A minibinder against a probable nicotinate-nucleotide adenylyltransferase

Let us begin with the surface the binder covers, a patch of loops and adjoining helices on a probable nicotinate-nucleotide adenylyltransferase from Eubacteriales. One loop presents alanine, tyrosine and proline, another a run of proline, valine and leucines, and a third tryptophan and threonine. Every structure and change in binding we discuss is a computational prediction rather than an experimental observation.

Here is the target: MKSIEKVLVIFGGSFNPPTNSHFSLAEQIYCSFDEVEKVIFMPVSDAYPKKDLLEAKYRVKMLELVCKLNPHFEVSTLEVDSPVLLSSIDTLRRMQKAYEDHKIWLVLGTDNLKVMTSWTCYKEILEGFRCLVLEREDDILEHIIEQDTLLKPYKDRFIKMKESIHSDESATLLRQKLREGKSIRYMLPDEAYFYIIEKGLYTVVPTSHNKIGNNNIL

And here is the starting binder: QSWEDLKDGERATVEQLAEVFEENGVDPKEAANFRLTKAELRDILEEFPNDLEKGIQNHFGKS

Modelled complex:
Amino acid sequence: MKSIEKVLVIFGGSFNPPTNSHFSLAEQIYCSFDEVEKVIFMPVSDAYPKKDLLEAKYRVKMLELVCKLNPHFEVSTLEVDSPVLLSSIDTLRRMQKAYEDHKIWLVLGTDNLKVMTSWTCYKEILEGFRCLVLEREDDILEHIIEQDTLLKPYKDRFIKMKESIHSDESATLLRQKLREGKSIRYMLPDEAYFYIIEKGLYTVVPTSHNKIGNNNIL
Amino acid sequence: QSWEDLKDGERATVEQLAEVFEENGVDPKEAANFRLTKAELRDILEEFPNDLEKGIQNHFGKS
Repeated sequence: MKSIEKVLVIFGGSFNPPTNSHFSLAEQIYCSFDEVEKVIFMPVSDAYPKKDLLEAKYRVKMLELVCKLNPHFEVSTLEVDSPVLLSSIDTLRRMQKAYEDHKIWLVLGTDNLKVMTSWTCYKEILEGFRCLVLEREDDILEHIIEQDTLLKPYKDRFIKMKESIHSDESATLLRQKLREGKSIRYMLPDEAYFYIIEKGLYTVVPTSHNKIGNNNIL
Repeated sequence: QSWEDLKDGERATVEQLAEVFEENGVDPKEAANFRLTKAELRDILEEFPNDLEKGIQNHFGKS
């Protein structure tokens, strides 16, 4: 079934928490491309500057609990284990070094693509790697590339996910529901759901007294 | 001792980054998590003079 050219797909994100949308898209990626051997979830480290980011140990555990049920999903702690924040090009180069016999594809949403040329490393990414693009909302990949003179020379580096089924679950919505004491059952896989409940994750709203953590992410 | 006295390719020290973070409303303890040259830090601050967090996010390019 799979071609002799093997691909690993890097699916980066906060996964805060991971949602059914993440796993559904990962499964559709695997099923849509015969050359894809695995989809590797790459959670950002705790150093990533993002508000309300739960500690990586919990985010990684949720991903691991789900991914062990699917032999073509993996979780990499490469970014989490780094003592410093890695750029996407640092991550991609390290993954390529670890998997010399594979091609590496980076997953991007069209929201990322619209701002990609402001990333310091965007040329290095596009010169060395292909990007699998998930069209968001009404975005059309070909239009975004044609309208951006900096992306246009790299049009062959982008791979389009032609048809995808998108779920509306967002990590932000799930976190809000949990803070309100509302159920998120069936908005993420049960393995992650029960882990969240067991550990009491996302149910505490940070207060004004001396809470330390990712309240001010850099 | 100022990071602005560095050459473009020189890395800012943790102490120099911590001062920049504090001046820009970011926890200076987070400075240890970053490796940035003078040129990179200058470009971030020039592009995002009022939002260091967004400047760092764009510099590291995370999806």

Each design makes substitutions in the running best, initially this starting binder, and is compared with it.

We open with E30Q/S63A. The binder's Glu30, in helix 2, has no lasting contact with the target, while its terminal Ser63 brushes target Gly12, Val107, Leu108, Asn112 and Trp119. Predicted affinity is about the same, so we keep the start. Gln30 grazes target Asp46 and Ala47, and Ala63 grazes Asn112 and Trp119, contacts probably too light to matter.

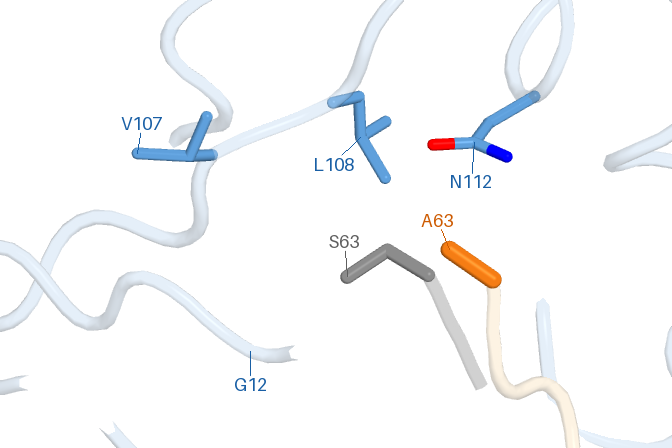
S63A beside target Gly12, Val107, Leu108 and Asn112, with the old side chain gray, the new one orange and target residues blue. Throughout, dashed lines are the polar contacts of just the one model drawn; the text goes by what most predictions agree on, which may be fewer bonds.

F21V changes a phenylalanine in helix 1 that makes no regular contact with the target. The predicted effect is negative. The variant cannot be placed on the target reliably, so contacts offer no explanation, though the large ring may support the binder's own fold.

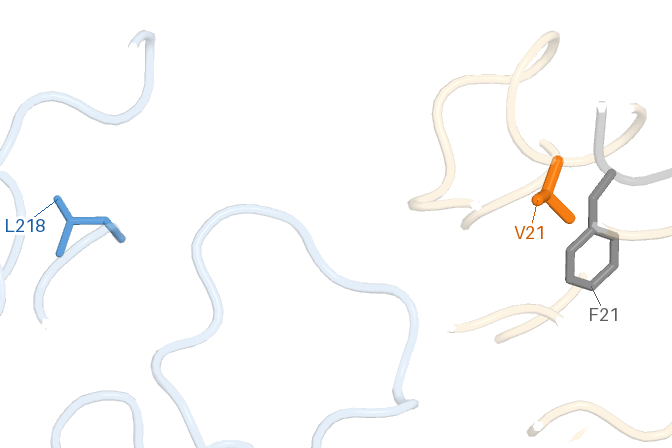
F21V, shown with target Leu218.

Now take E53M, in helix 4, where the glutamate rests against target Pro49. The prediction is essentially unchanged, and Glu53 stays. Methionine lies against the same proline, suggesting that this contact needs the side chain's carbons more than its charge.

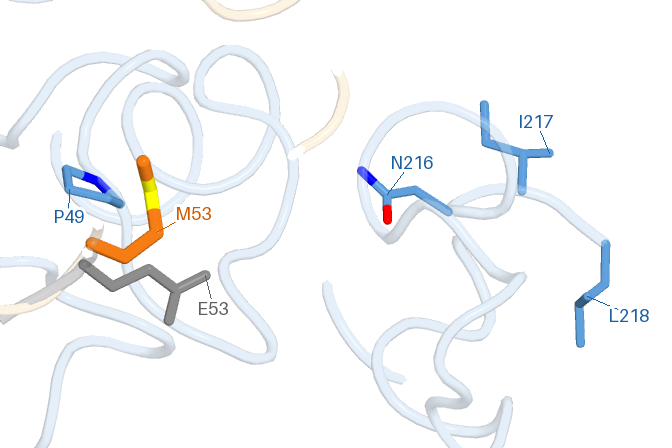
E53M with target Pro49, Asn216, Ile217 and Leu218.

F34V/E47W alters the binder's loop residue Phe34, which sits on target Leu85, and Glu47 in helix 3, which just reaches target Ser118. The design comes out about level in the prediction and is not kept. Val34 still meets Leu85, and Trp47 finds no steady partner. Elsewhere, binder Glu53 picks up target Lys50 and the Lys51 backbone, and binder Asn58 picks up Trp119. The substitutions could each be neutral, or they could cancel.

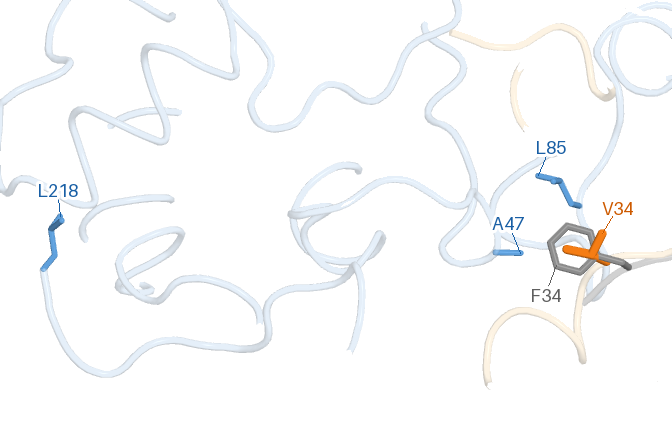
F34V with target Ala47, Leu85 and Leu218.

E30W puts a large aromatic ring in place of the unengaged Glu30. Predicted affinity decreases. No dependable pose emerges, so we can only suspect that tryptophan is too bulky for a spot that tolerates glutamine.

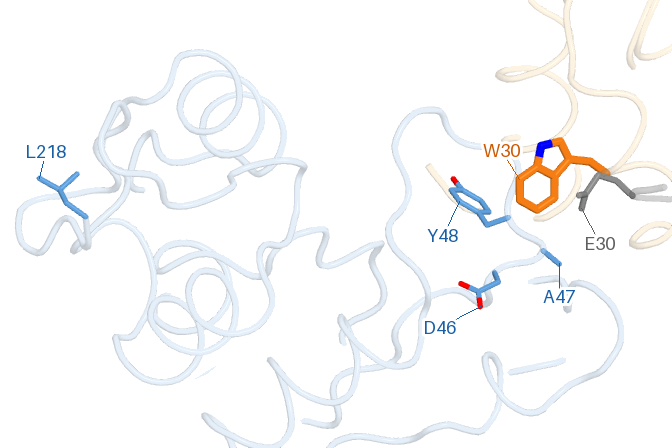
E30W near target Asp46, Ala47 and Tyr48.

Consider I56V/Q57D, in helix 4. Both original residues lean on target Pro49, and Gln57 also contacts Tyr48 and hydrogen-bonds to the Pro49 backbone. The result is a large predicted loss, with no trustworthy pose. Valine has less reach than isoleucine, and aspartate cannot donate a hydrogen bond as glutamine does, but we cannot divide the blame between them.

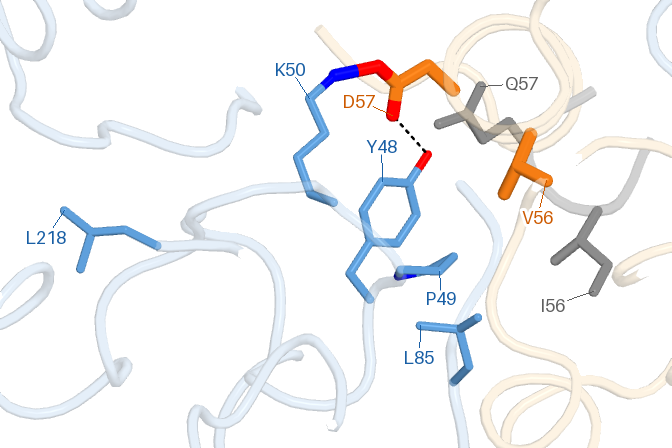
I56V and Q57D with target Tyr48, Pro49, Lys50 and Leu85.

F34E/K62N changes two loop residues. Binder Phe34 covers target Leu85. Binder Lys62 lies along target Tyr48 and Ser87, forms a salt bridge with Glu79, and hydrogen-bonds to Thr91 and the Leu86 backbone. This design comes out far behind in the prediction, and its placement is uncertain. A charge beside leucine could be costly, as could losing the salt bridge, and neither is tested alone.

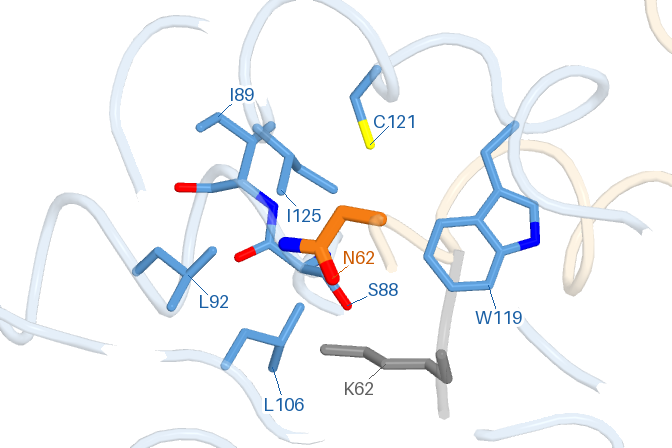
K62N, with the variant laid onto the earlier design's pose, among target residues including Ser88, Ile89, Leu92 and Trp119.

In N33R/E47K, the helix 2 asparagine being replaced touches target Ala47 and shares a backbone-to-backbone hydrogen bond with Leu85, while binder Glu47 skims target Ser118. Predicted affinity increases greatly, and this becomes the running best. Arg33 keeps the asparagine's contacts, adds packing against target Pro83, and hydrogen-bonds to the backbones of Ser82 and Pro83. Lys47 only brushes target Ser118 and Thr120, while binder Asn58 gains a backbone hydrogen bond with Thr120. Arginine's length and hydrogen-bond donors suit a loop's exposed carbonyls, which is a plausible explanation, but the credit belongs to the pair.

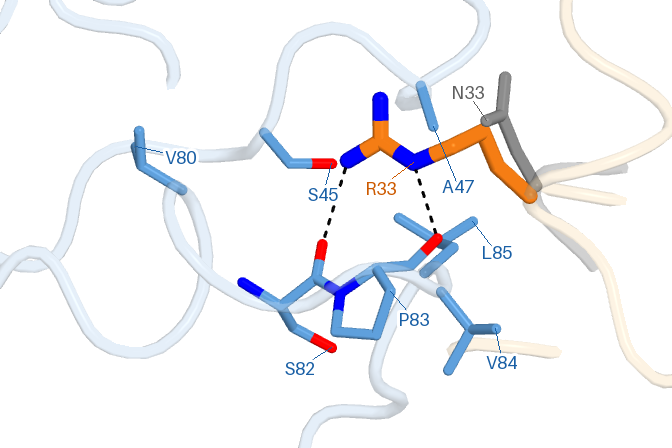
N33R with target residues including Ala47, Ser82, Pro83 and Leu85.

On that background, F34L exchanges the ring over target Leu85 for a leucine. Predicted affinity is lower. Leu34 still touches Leu85, and binder Glu53 gains target Lys50, but Asn58 loses its backbone bond to target Thr120, and binder Phe60 loses a contact it makes with target Leu86 in the running best. Perhaps the shape at position 34 influences how helix 4 sits.

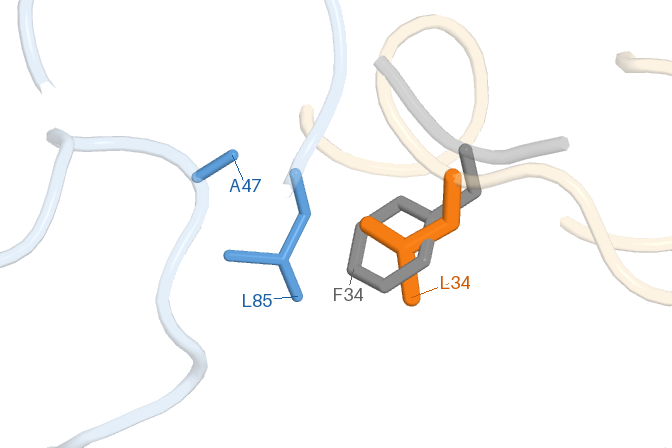
F34L with target Ala47 and Leu85.

H59Y replaces a helix 4 histidine that both presses against target Thr120 and hydrogen-bonds to it. The predicted effect is strongly negative. Tyrosine preserves the packing but not the hydrogen bond, and binder Asn58 also loses its backbone bond to Thr120. The longer side chain probably puts its polar group in the wrong place.

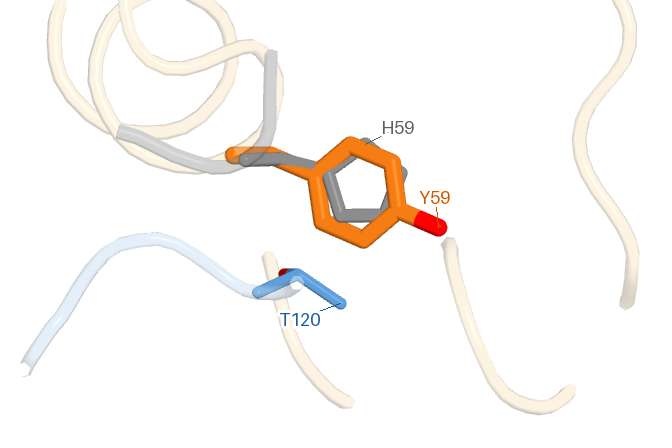
H59Y with target Thr120.

Just past helix 4 we have G61L, at a glycine whose backbone hydrogen-bonds to target Ser88. Predicted affinity decreases sharply, and there is no reliable complex to inspect. There may be no room for a side chain here, or the loop may need backbone angles that glycine adopts most easily.

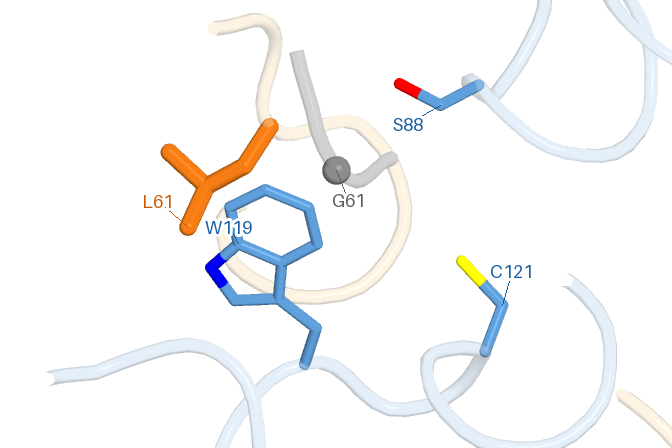
G61L with target Ser88, Trp119 and Cys121.

F34W enlarges the ring that rests on target Leu85. It comes out behind in the prediction. Trp34 retains Leu85, reaches Pro49 and hydrogen-bonds to the target's Ala47 backbone, and binder Glu53 gains Lys50. As with leucine, however, binder Phe60 loses target Leu86. New local contacts may not repay a disturbance elsewhere.

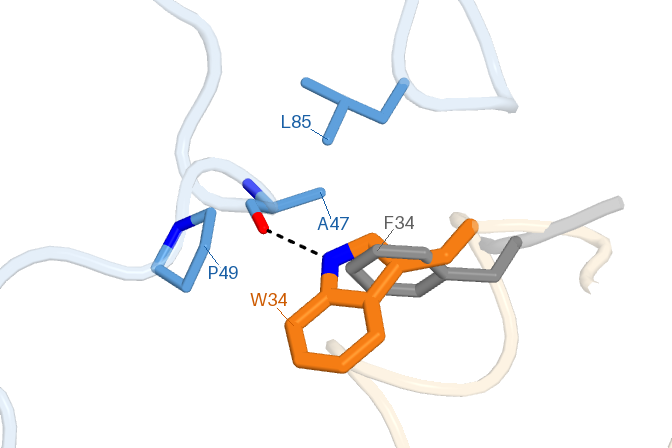
F34W with target Ala47, Pro49 and Leu85.

E30K reverses the charge of binder Glu30, which in the running best lies against target Ala47. We get a predicted gain and carry Lys30 forward. The lysine keeps Ala47 and hydrogen-bonds to the backbones of target Asp46 and Tyr48. A slender, positive donor plausibly suits these carbonyls and the nearby acid better than neutral glutamine or bulky tryptophan, although those appear on an earlier background.

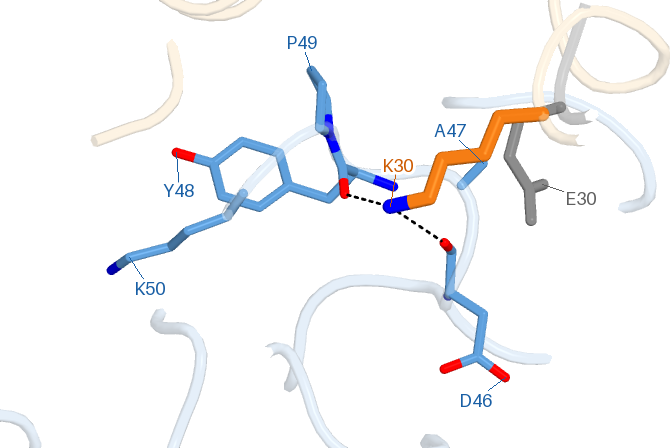
E30K with target Asp46, Ala47, Tyr48, Pro49 and Lys50.

F60W changes the helix 4 phenylalanine that spans target Leu85, Leu86 and Ser87 and pairs its backbone with that of Ser88. Predicted affinity is much lower. Yet Trp60 keeps all of this and adds a hydrogen bond to the Leu85 backbone, while binder Asn58 trades target Trp119 for closer engagement with Ser118. The contacts do not explain so large a drop, though the bigger ring may strain the fit.

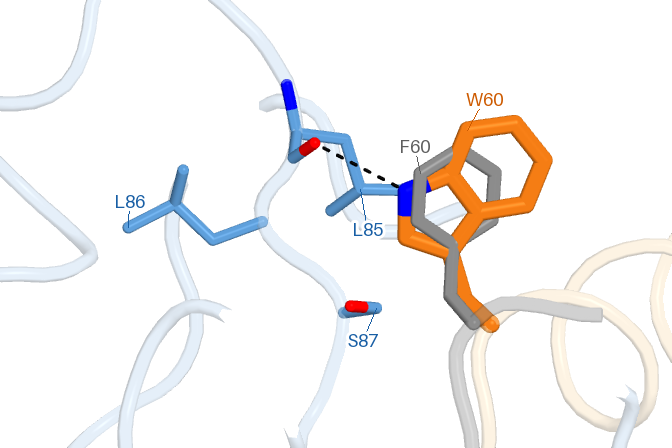
F60W with target Leu85, Leu86 and Ser87.

F34I puts isoleucine where phenylalanine meets target Leu85. The predicted effect is positive, making this the running best. Ile34 holds the Leu85 contact, binder Lys30 now lies against target Tyr48, and binder Glu53 reaches target Lys50. Since the equally sized leucine brings a predicted loss, shape seems the likelier reason. Isoleucine branches close to the backbone, as does the valine tolerated in F34V/E47W, though the backgrounds differ.

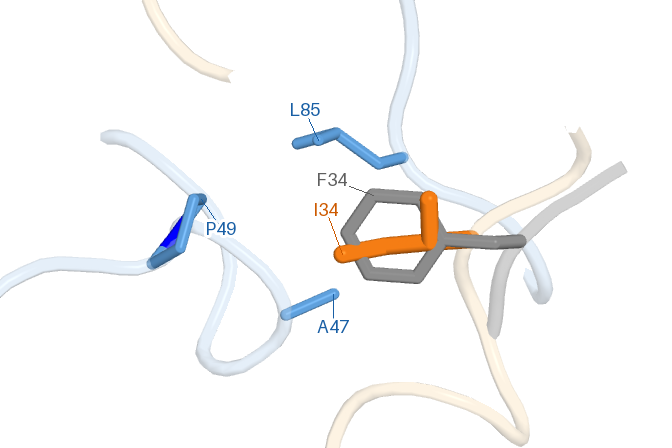
F34I with target Ala47, Pro49 and Leu85.

The best design overall thus carries E30K/N33R/F34I/E47K. It comes out far ahead of the start in the prediction, with a confidently modelled interface.

Its sequence is: QSWEDLKDGERATVEQLAEVFEENGVDPKKAARIRLTKAELRDILEKFPNDLEKGIQNHFGKS

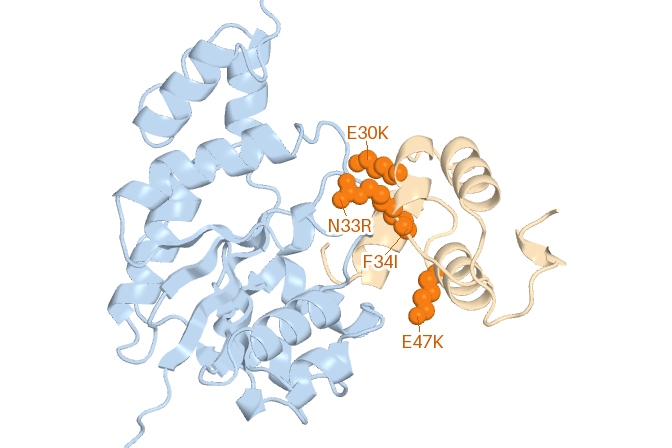
The whole final complex, with the target pale blue, the binder pale orange and the side chains that differ from the start as orange spheres.

So what does this target want? The predictions favor long, positive hydrogen-bond donors facing its loop backbones: lysine at binder position 30 for target Asp46 and Tyr48, and arginine at 33, tested only together with Lys47, for target Ser82 and Pro83. Over target Leu85 they favor isoleucine at 34.

They also favor keeping the binder's His59 on target Thr120, Phe60 across Leu85 and Ser87, and Gly61 beside Ser88. On the evidence of paired substitutions, the same goes for binder Ile56 and Gln57 at target Pro49, and binder Lys62 at target Glu79. Binder positions 47, 53 and 63 look more forgiving. What the predictions advise against is tryptophan at 30, leucine or tryptophan at 34, extra bulk from 59 through 61, and shrinking the binder's Phe21 to valine, even though it makes no steady contact with the target.